# Substitutions in a minibinder against a phage cysteine-rich protein

The target is a cysteine-rich protein from Caudoviricetes, the tailed phages, and the sequence used here may be just one domain of it. Its binding site is a helical surface that combines charged side chains with exposed nonpolar ones.

Target sequence: MAKQRLVKCPYCGQMIDRDCEFDWNKIGNRYWHDECYTKSQEEKEKNKDKLKKQREAVMKMAGKYLGVYIDYQKVALNMGQLIQAGVTYEQMAKSLKYWYEVKHNDPSRSNGGIWIVKSIYIEAENYFKRLEEIRTVQSEEQVNTDITDEHRVFVRPRDVNIYRKKPRFNLE

Starting minibinder, 75 residues: SLEEEFMQMIIMLVFDFLYELGDDNYEFFENPEIKEAIQEAIKKFMEADNEEDAEEVIEELIEKIMKVIKEKRRR

Backbone model:
């Protein structure tokens, strides 16, 4: 009894002719190209490891910024709520850096969590995008200036570092 | 402090465990049995005298969490 049995591979979406092809297997209740199944499992493991590292990074950042005010279980709950609302772990990390390092907000007002990320994650992302664009333009302008002007407008190494945008702590 | 490092470590272990089990498991952080299990695990982890006892604390915590999850699913 010859039957043409076409099944759809879950990974690539292409049909498998079970009678004519050899590079397939049934795993569970589904049929997969062998290579597609291997790729699917590899991608699953890579994504799992990536997400784990991202979650750990967000929690470490929350601990850094909230300090003694942190409620670790509340932060974990907020992270889950934020994921469900469509906020990625990368966006959470950027938002925390923005809120506490750029905007200098008081961690004692956090109520122990990171729910504020829900209100500001778009603003935070836009800030860092603009900052990268400004750095790229400044780097190109600095190179052009060095080429056309032999006079070196040089600043001390201290002026060049992480405080280029924030030279305010010695202002009185 | 050392206690804060242990607390952060334990919470991250539970978070990773819950999220690897499935979507929408974040609500278990409000579950009183899980809150109590985490607090007990932190206390035992601080009192552990060696690595083997500390590892046993983590294994016991995970088993308690699985029991809570299975009871919610019973069902």
């Amino acid at each position: 009894m010859a039957k043409q049995r076409l099944v759809k591979c879950p990974y690539c979406g292409q049909m498998i002719d079970r009678d004519c092809e050899f590079d397939w297997n049934k795993i569970g209740n589904r049929y997969w190209h062998d290579e597609c199944y291997t790729k699917s499992q590899e991608e699953k493991e890579k994504n799992k490891d990536k997400l784990k590292k991202q979650r750990e990074a967000v929690m470490k950042m929350a601990g850094k910024y909230l300090g003694v005010y942190i409620d670790y279980q509340k932060v974990a709950l907020n992270m889950g709520q934020l994921i469900q609302a469509g906020v990625t772990y990368e966006q959470m990390a950027k938002s925390l850096k923005y809120w506490y390092e750029v905007k200098h907000n008081d961690p004692s007002r956090s109520n122990g969590g990171i729910w504020i990320v829900k209100s500001i994650y778009i603003e935070a992302e836009n800030y860092f995008k603009r900052l990268e664009e400004i750095r790229t333009v400044q780097s190109e302008e600095q190179v052009n200036t060095d080429i056309t002007d032999e006079h070196r407008v040089f600043v001390r190494p201290r002026d060049v570092n992480i405080y280029r945008k924030k030279p305010r702590f010695n202002l009185e | 402090s050392l206690e804060e490092e242990f607390m952060q470590m334990i919470i991250m272990l539970v978070f990773d465990f819950l999220y690897e089990l499935g979507d929408d498991n974040y609500e278990f952080f409000e579950n009183p049995e899980i809150k109590e299990a985490i607090q007990e695990a932190i206390k035992k982890f601080m009192e552990a005298d060696n690595e083997e006892d500390a590892e046993e604390v983590i294994e016991e915590l995970i088993e308690k969490i699985m029991k809570v999850i299975k009871e919610k699913r019973r069902r």

The binder's first helix lay along a stretch of the target that included K48, R55, M59 and Y72, while its second helix covered the target from Q73 to Q84. All structures and binding effects here were computed, not measured, and may be mistaken. Each design was made from the running best and compared with it, beginning with the starting sequence.

## 1. E30K and Q39M

Binder E30, in helix 2, rested against target L77, and binder Q39, in helix 3, only grazed target Q73. With E30K and Q39M, predicted binding came out about equal to the running best, so neither was kept.

The pose shifted, but K30 still met L77 and M39 remained peripheral. Glutamate and lysine both have methylene groups that can lie against a leucine, which may explain why the charge reversal was tolerated.

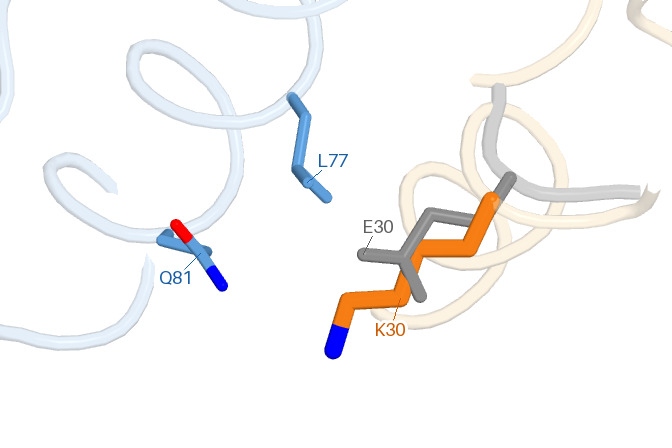
E30K beside target L77 and Q81, with the old side chain in gray, the new one in orange and target residues in blue. Dashes in these pictures mark polar contacts in a single prediction; the text follows the consensus of the predictions, so the two can differ.

## 2. E20K and K35L

Binder E20, in helix 1, lay against target K48, while binder K35, in helix 3, just brushed target Q73. The computed verdict on E20K and K35L was reduced binding, and the pair was dropped.

The variant could not be placed on the target with confidence. A lysine facing K48 would bring two positive charges together, a plausible cause, although K35L could also have contributed.

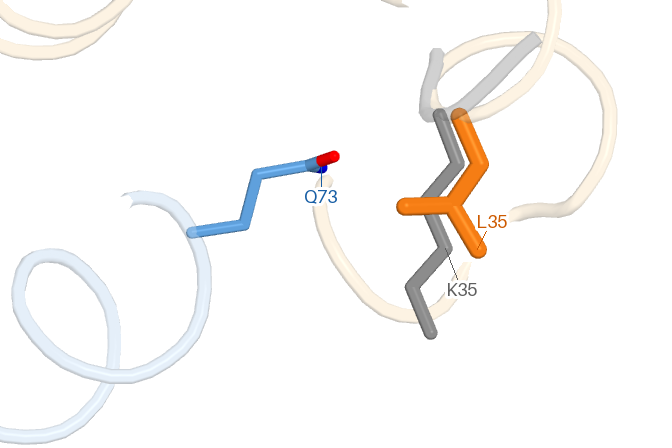
K35L near target Q73, with the variant laid onto the earlier pose.

## 3. I11P and F29Y

Binder I11, in the middle of helix 1, contacted target Y72 and Q73. Binder F29, in helix 2, sat against target Q73 and A76 and hydrogen-bonded to Q73 through its backbone. After I11P and F29Y, modelled binding was weaker, and the running best stood.

No reliable pose emerged. Proline lacks the backbone NH that a helix needs, so it was the obvious suspect, but the added hydroxyl at 29 was not tested separately.

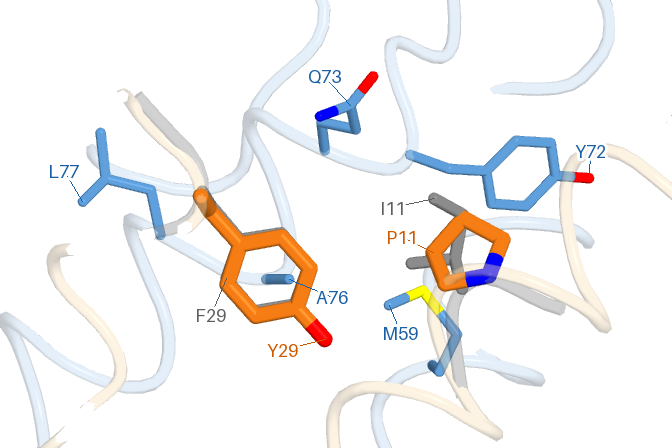
I11P and F29Y overlaid on the earlier pose, near target M59, Y72, Q73, A76 and L77.

## 4. Q8M and I11V

In binder helix 1, Q8 touched target M59 and Y72, and I11 touched target Y72 and Q73. Together, Q8M and I11V were expected to improve binding, and this design became the running best.

Both new residues kept the same partners in a shifted pose. Methionine probably suited the nonpolar M59 and Y72 surface better than a polar amide did, and the smaller valine may have let the helix settle differently. Their contributions could not be separated.

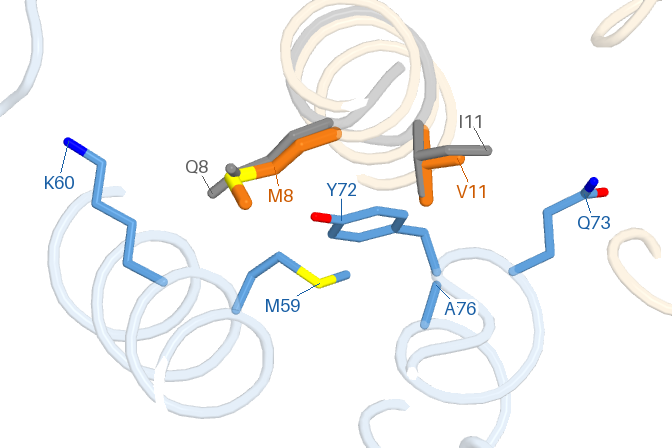
Q8M and I11V near target M59, Y72 and Q73, with the old binder laid onto the new pose.

## 5. L13I and F29R

Binder L13, in helix 1, had no consistent contact with the target, whereas binder F29 covered target Q73 and A76. With L13I and F29R, predicted binding came out far weaker than for the running best, and both were discarded.

There was no dependable pose to inspect. Arginine would put a flexible, charged group where a flat nonpolar ring had been, though the β-branched isoleucine might also have disturbed helix 1.

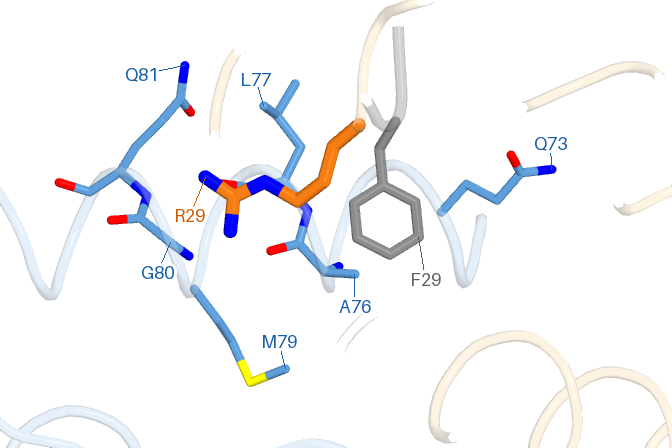
F29R laid onto the earlier pose, near target Q73, A76 and L77.

## 6. M12F and Q39T

Binder M12, in helix 1, nestled among target R55, E56 and M59, and binder Q39 skimmed target Q73. The predicted verdict on M12F and Q39T was reduced binding, so neither went forward.

In the shifted pose, F12 met target K52, R55 and E56 but no longer reached M59, while T39 stayed marginal. A rigid ring may have fitted less well than flexible methionine. Binder D16 moved away from the like charge of target E56, but any relief was evidently not enough.

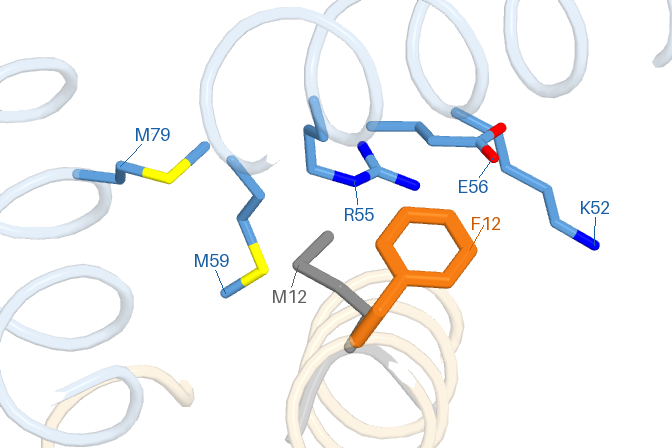
M12F among target K52, R55, E56, M59 and M79.

## 7. F29Q

This design changed only binder F29, the ring lying on target Q73 and A76. After F29Q, computed binding was much weaker, and the substitution was rejected.

The model gave no trustworthy pose. Because glutamine is neutral, the loss suggested that this position needed nonpolar bulk, for the interface or for the binder's own fold. The same need could account for the result with arginine in design 5.

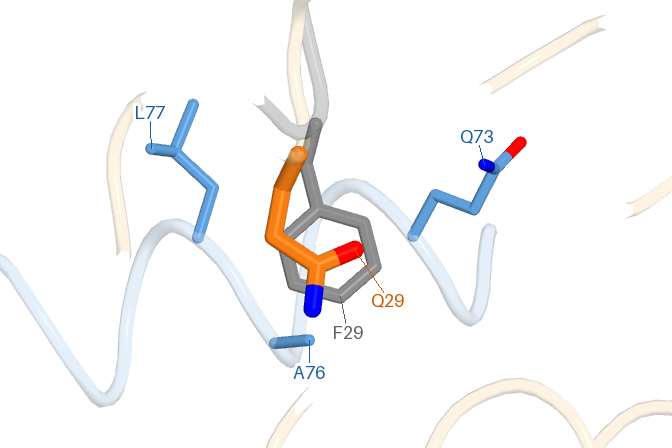
F29Q beside target Q73, A76 and L77.

## 8. E51Y

Binder E51, in helix 4, made no lasting contact with the target. E51Y was expected to leave binding about as it was, and it was not adopted.

Y51 found no steady partner either, so the ring apparently added nothing to the interface. The pose moved and binder Y26 lost touch with target Q81, at no evident cost.

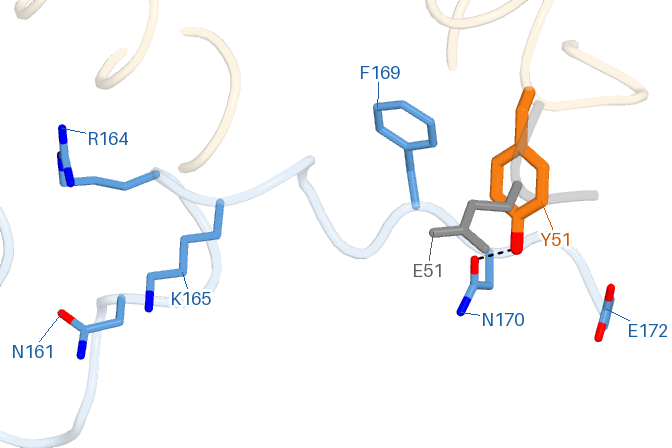
E51Y with target N161, R164, K165, F169, N170 and E172.

## 9. D16G and F17H

In binder helix 1, D16 formed a salt bridge with target R55, touched target K52 and sat near the like charge of target E56. Its neighbour F17 had no regular target contact. With D16G and F17H, modelled binding came out far weaker, leaving the running best in place.

The complex could not be modelled confidently. Glycine would remove the salt bridge and tends to loosen helices, while histidine would make position 17 more polar. Either could have done the damage.

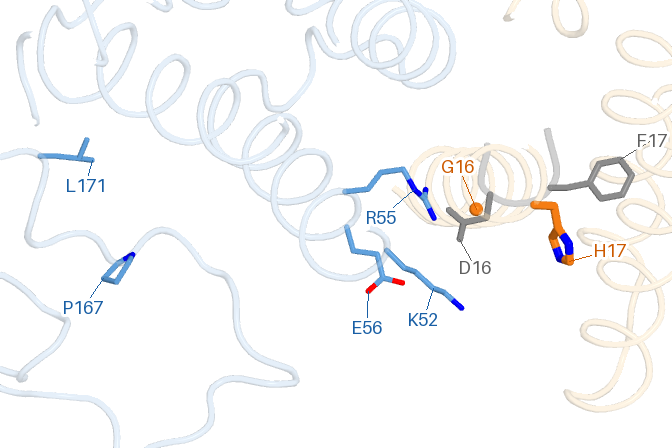
D16G and F17H with target K52, R55, E56, P167 and L171.

## 10. Q39V and E59V

Binder Q39 made only glancing contact with target Q73, and binder E59, in helix 4, had no steady partner on the target. The computed verdict on Q39V and E59V was essentially unchanged binding, and they were not retained.

Neither valine engaged the target consistently, and binder E20 slipped away from target K48 as the pose moved. Both substituted positions seemed too peripheral to matter much.

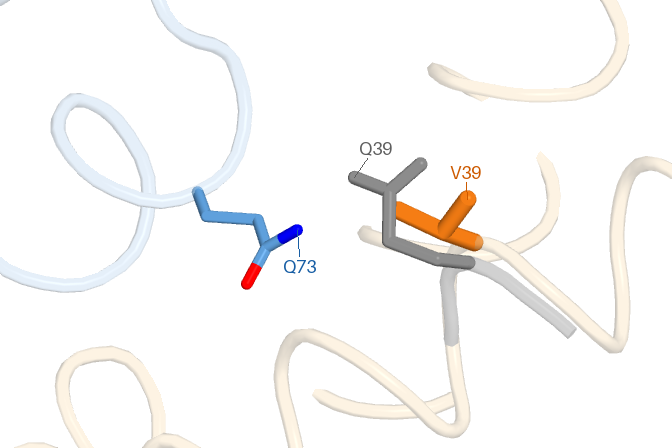
Q39V near target Q73.

## 11. F17Y

Here a hydroxyl was added to binder F17, which had no stable contact with the target. After F17Y, predicted binding dropped sharply, so phenylalanine stayed.

No convincing pose was found, and the interface contacts did not explain why. F17 may have supported the binder's own packing in a spot unsuited to polar groups. That would also fit F17H, so design 9 could not be blamed on D16G alone.

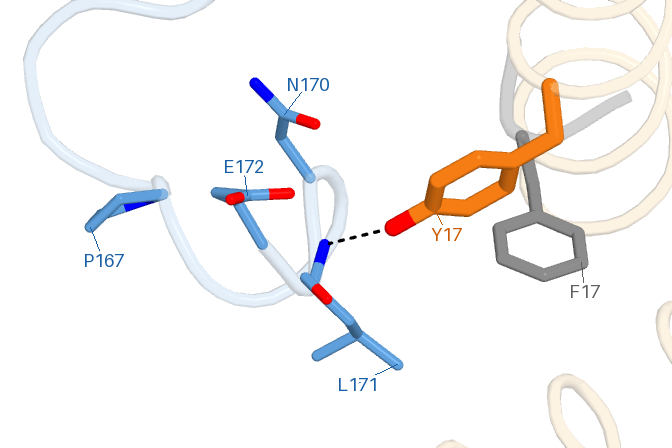
F17Y with target P167, N170, L171 and E172.

## 12. M8F and L21F

Binder M8 lay on target M59 and Y72, while binder L21, also in helix 1, made no persistent target contact. M8F and L21F were expected to weaken binding and were set aside.

F8 kept both partners and also reached target K60, and F21 stayed off the interface. The pose shifted, separating binder Y26 from target Q81. The extra bulk may have fitted poorly on the target at 8 or within the binder at 21.

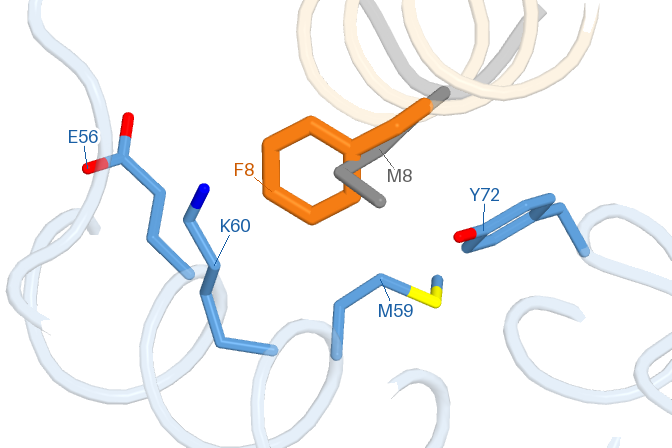
M8F among target E56, M59, K60 and Y72.

## 13. E59D

Binder E59, in helix 4, had no regular contact with the target. With E59D, computed binding came out level with the running best, which stayed as it was.

D59 likewise found no partner. In the shifted pose, binder Y26 lost its packing against target Q81 and Q84, while binder D23 gained a hydrogen bond to Q84 involving the backbone. This edge of the interface appeared able to rearrange at little cost.

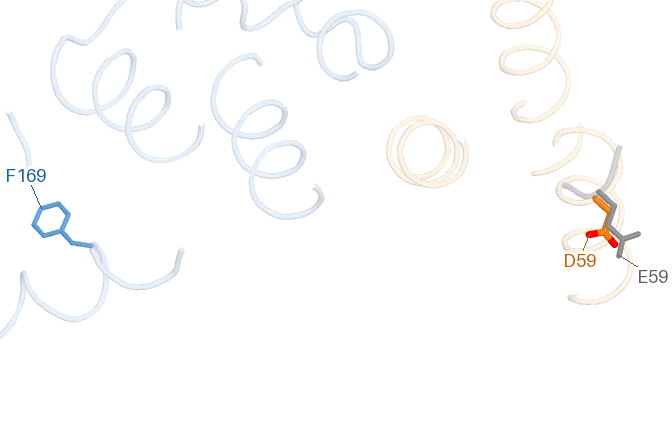
E59D with target F169.

## 14. Y19V

Binder Y19, toward the end of helix 1, leaned on target R55. The predicted verdict on Y19V was improved binding, and it joined Q8M and I11V in the running best.

V19 still touched R55. The pose shifted, and binder E20 and Y26 lost contact with target K48 and Q81, respectively, so added contacts did not explain the gain. Perhaps the compact valine let the helix sit more comfortably than the large ring had.

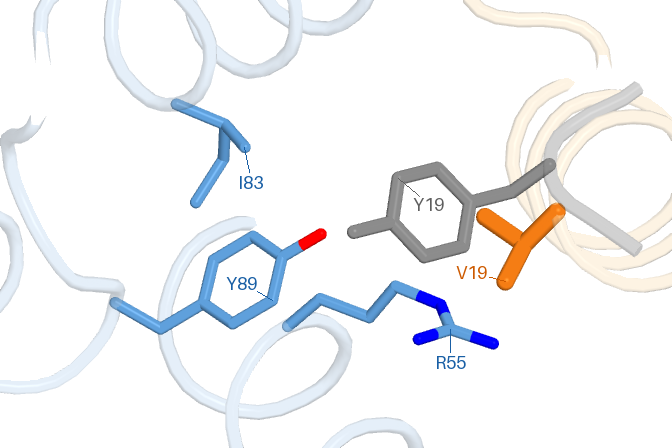
Y19V near target R55, I83 and Y89.

## 15. E4R

Binder E4, near the start of helix 1, only just reached target Y72. After E4R, modelled binding was about the same, and the substitution was not carried forward.

R4 lay against target G67 and hydrogen-bonded to its backbone, and binder Y26 picked up a hydrogen bond to target Q84 in the shifted pose. Hydrogen bonds at an interface's rim compete with water, which may be why these brought no clear gain.

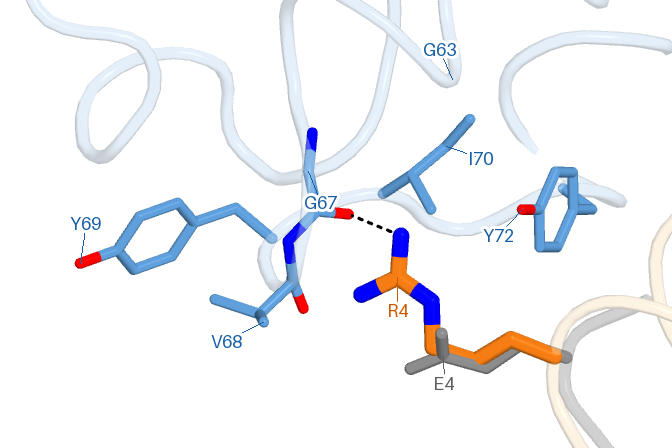
E4R near target G67, V68, Y69 and Y72.

## 16. F15W

Binder F15, in helix 1, occupied a central spot among target R55, A76, M79 and G80. F15W was expected to weaken binding greatly and was rejected.

W15 kept the same partners. Binder M8 gained target K60 and binder D16 formed a salt bridge with target K52, but binder V19 lost target R55. The contacts alone did not explain so large a drop, though the indole may have been too wide for the space.

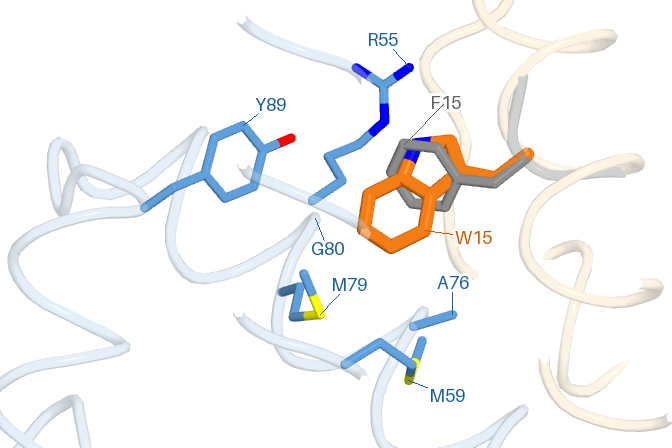
F15W among target R55, A76, M79 and G80, with the old binder laid onto the new pose.

## 17. F15Y and Y26W

Binder F15 sat among target R55, A76, M79 and G80, and binder Y26, in helix 2, lay over target G80 and Q84. With F15Y and Y26W, predicted binding came out stronger than for the running best, and both were kept.

Y15 retained its neighbours and also reached target Y89, forming a hydrogen bond with it. Tyrosine lengthens the ring without widening it as tryptophan does, which may explain the contrast with design 16. W26 still covered G80 and Q84 and added a hydrogen bond to the G80 backbone. Either substitution, or both, could have supplied the gain.

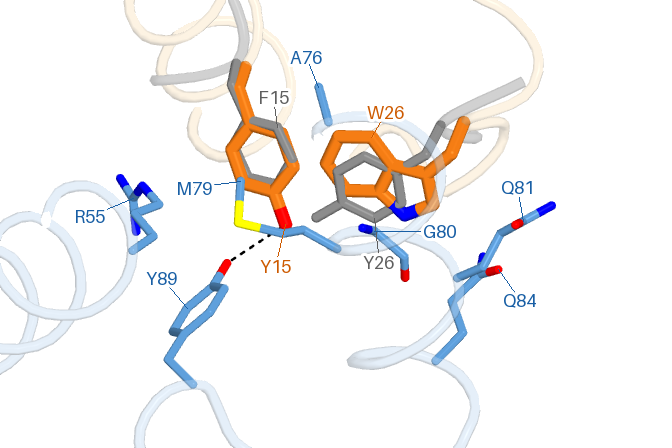
F15Y and Y26W near target R55, A76, M79, G80, Q84 and Y89.

## What this target wants from a binder

Design 17 was the best overall, carrying Q8M, I11V, F15Y, Y19V and Y26W. It was predicted to bind far better than the starting design, with a confidently modelled interface.

Final sequence: SLEEEFMMMIVMLVYDFLVELGDDNWEFFENPEIKEAIQEAIKKFMEADNEEDAEEVIEELIEKIMKVIKEKRRR

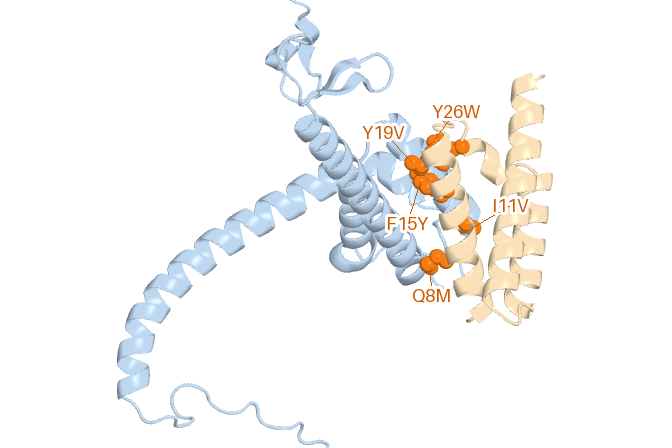
The final complex, with the target in pale blue, the binder in pale orange and side chains that differ from the start as orange spheres.

The predictions favored a mostly nonpolar face on binder helix 1. Methionines at 7, 8 and 12 covered the target's M59 and Y72 patch, and compact valines at 11 and 19 met target Y72 and R55, respectively. Position 15 suited a single aromatic ring, with tyrosine able to reach target Y89. Acidic residues at binder 16 and 20 formed salt bridges with target R55 and K48 in the final model, although neither was tested alone.

On binder helix 2, the predictions favored tryptophan at 26 over target G80, as part of a pair with Y15, and phenylalanine at 29 against target Q73, A76 and L77. Binder F17 was also worth preserving despite having no steady target contact.

The clearest things to avoid were tryptophan at binder 15, tyrosine at 17 and a polar side chain at 29. Paired substitutions also cast suspicion on phenylalanine at 8 or 12, proline at 11, glycine at 16 and lysine at 20. Changes at binder 4, 30, 39, 51 and 59 offered no clear predicted benefit, so fit at the center of the site appeared to matter more than extra contacts around its edge.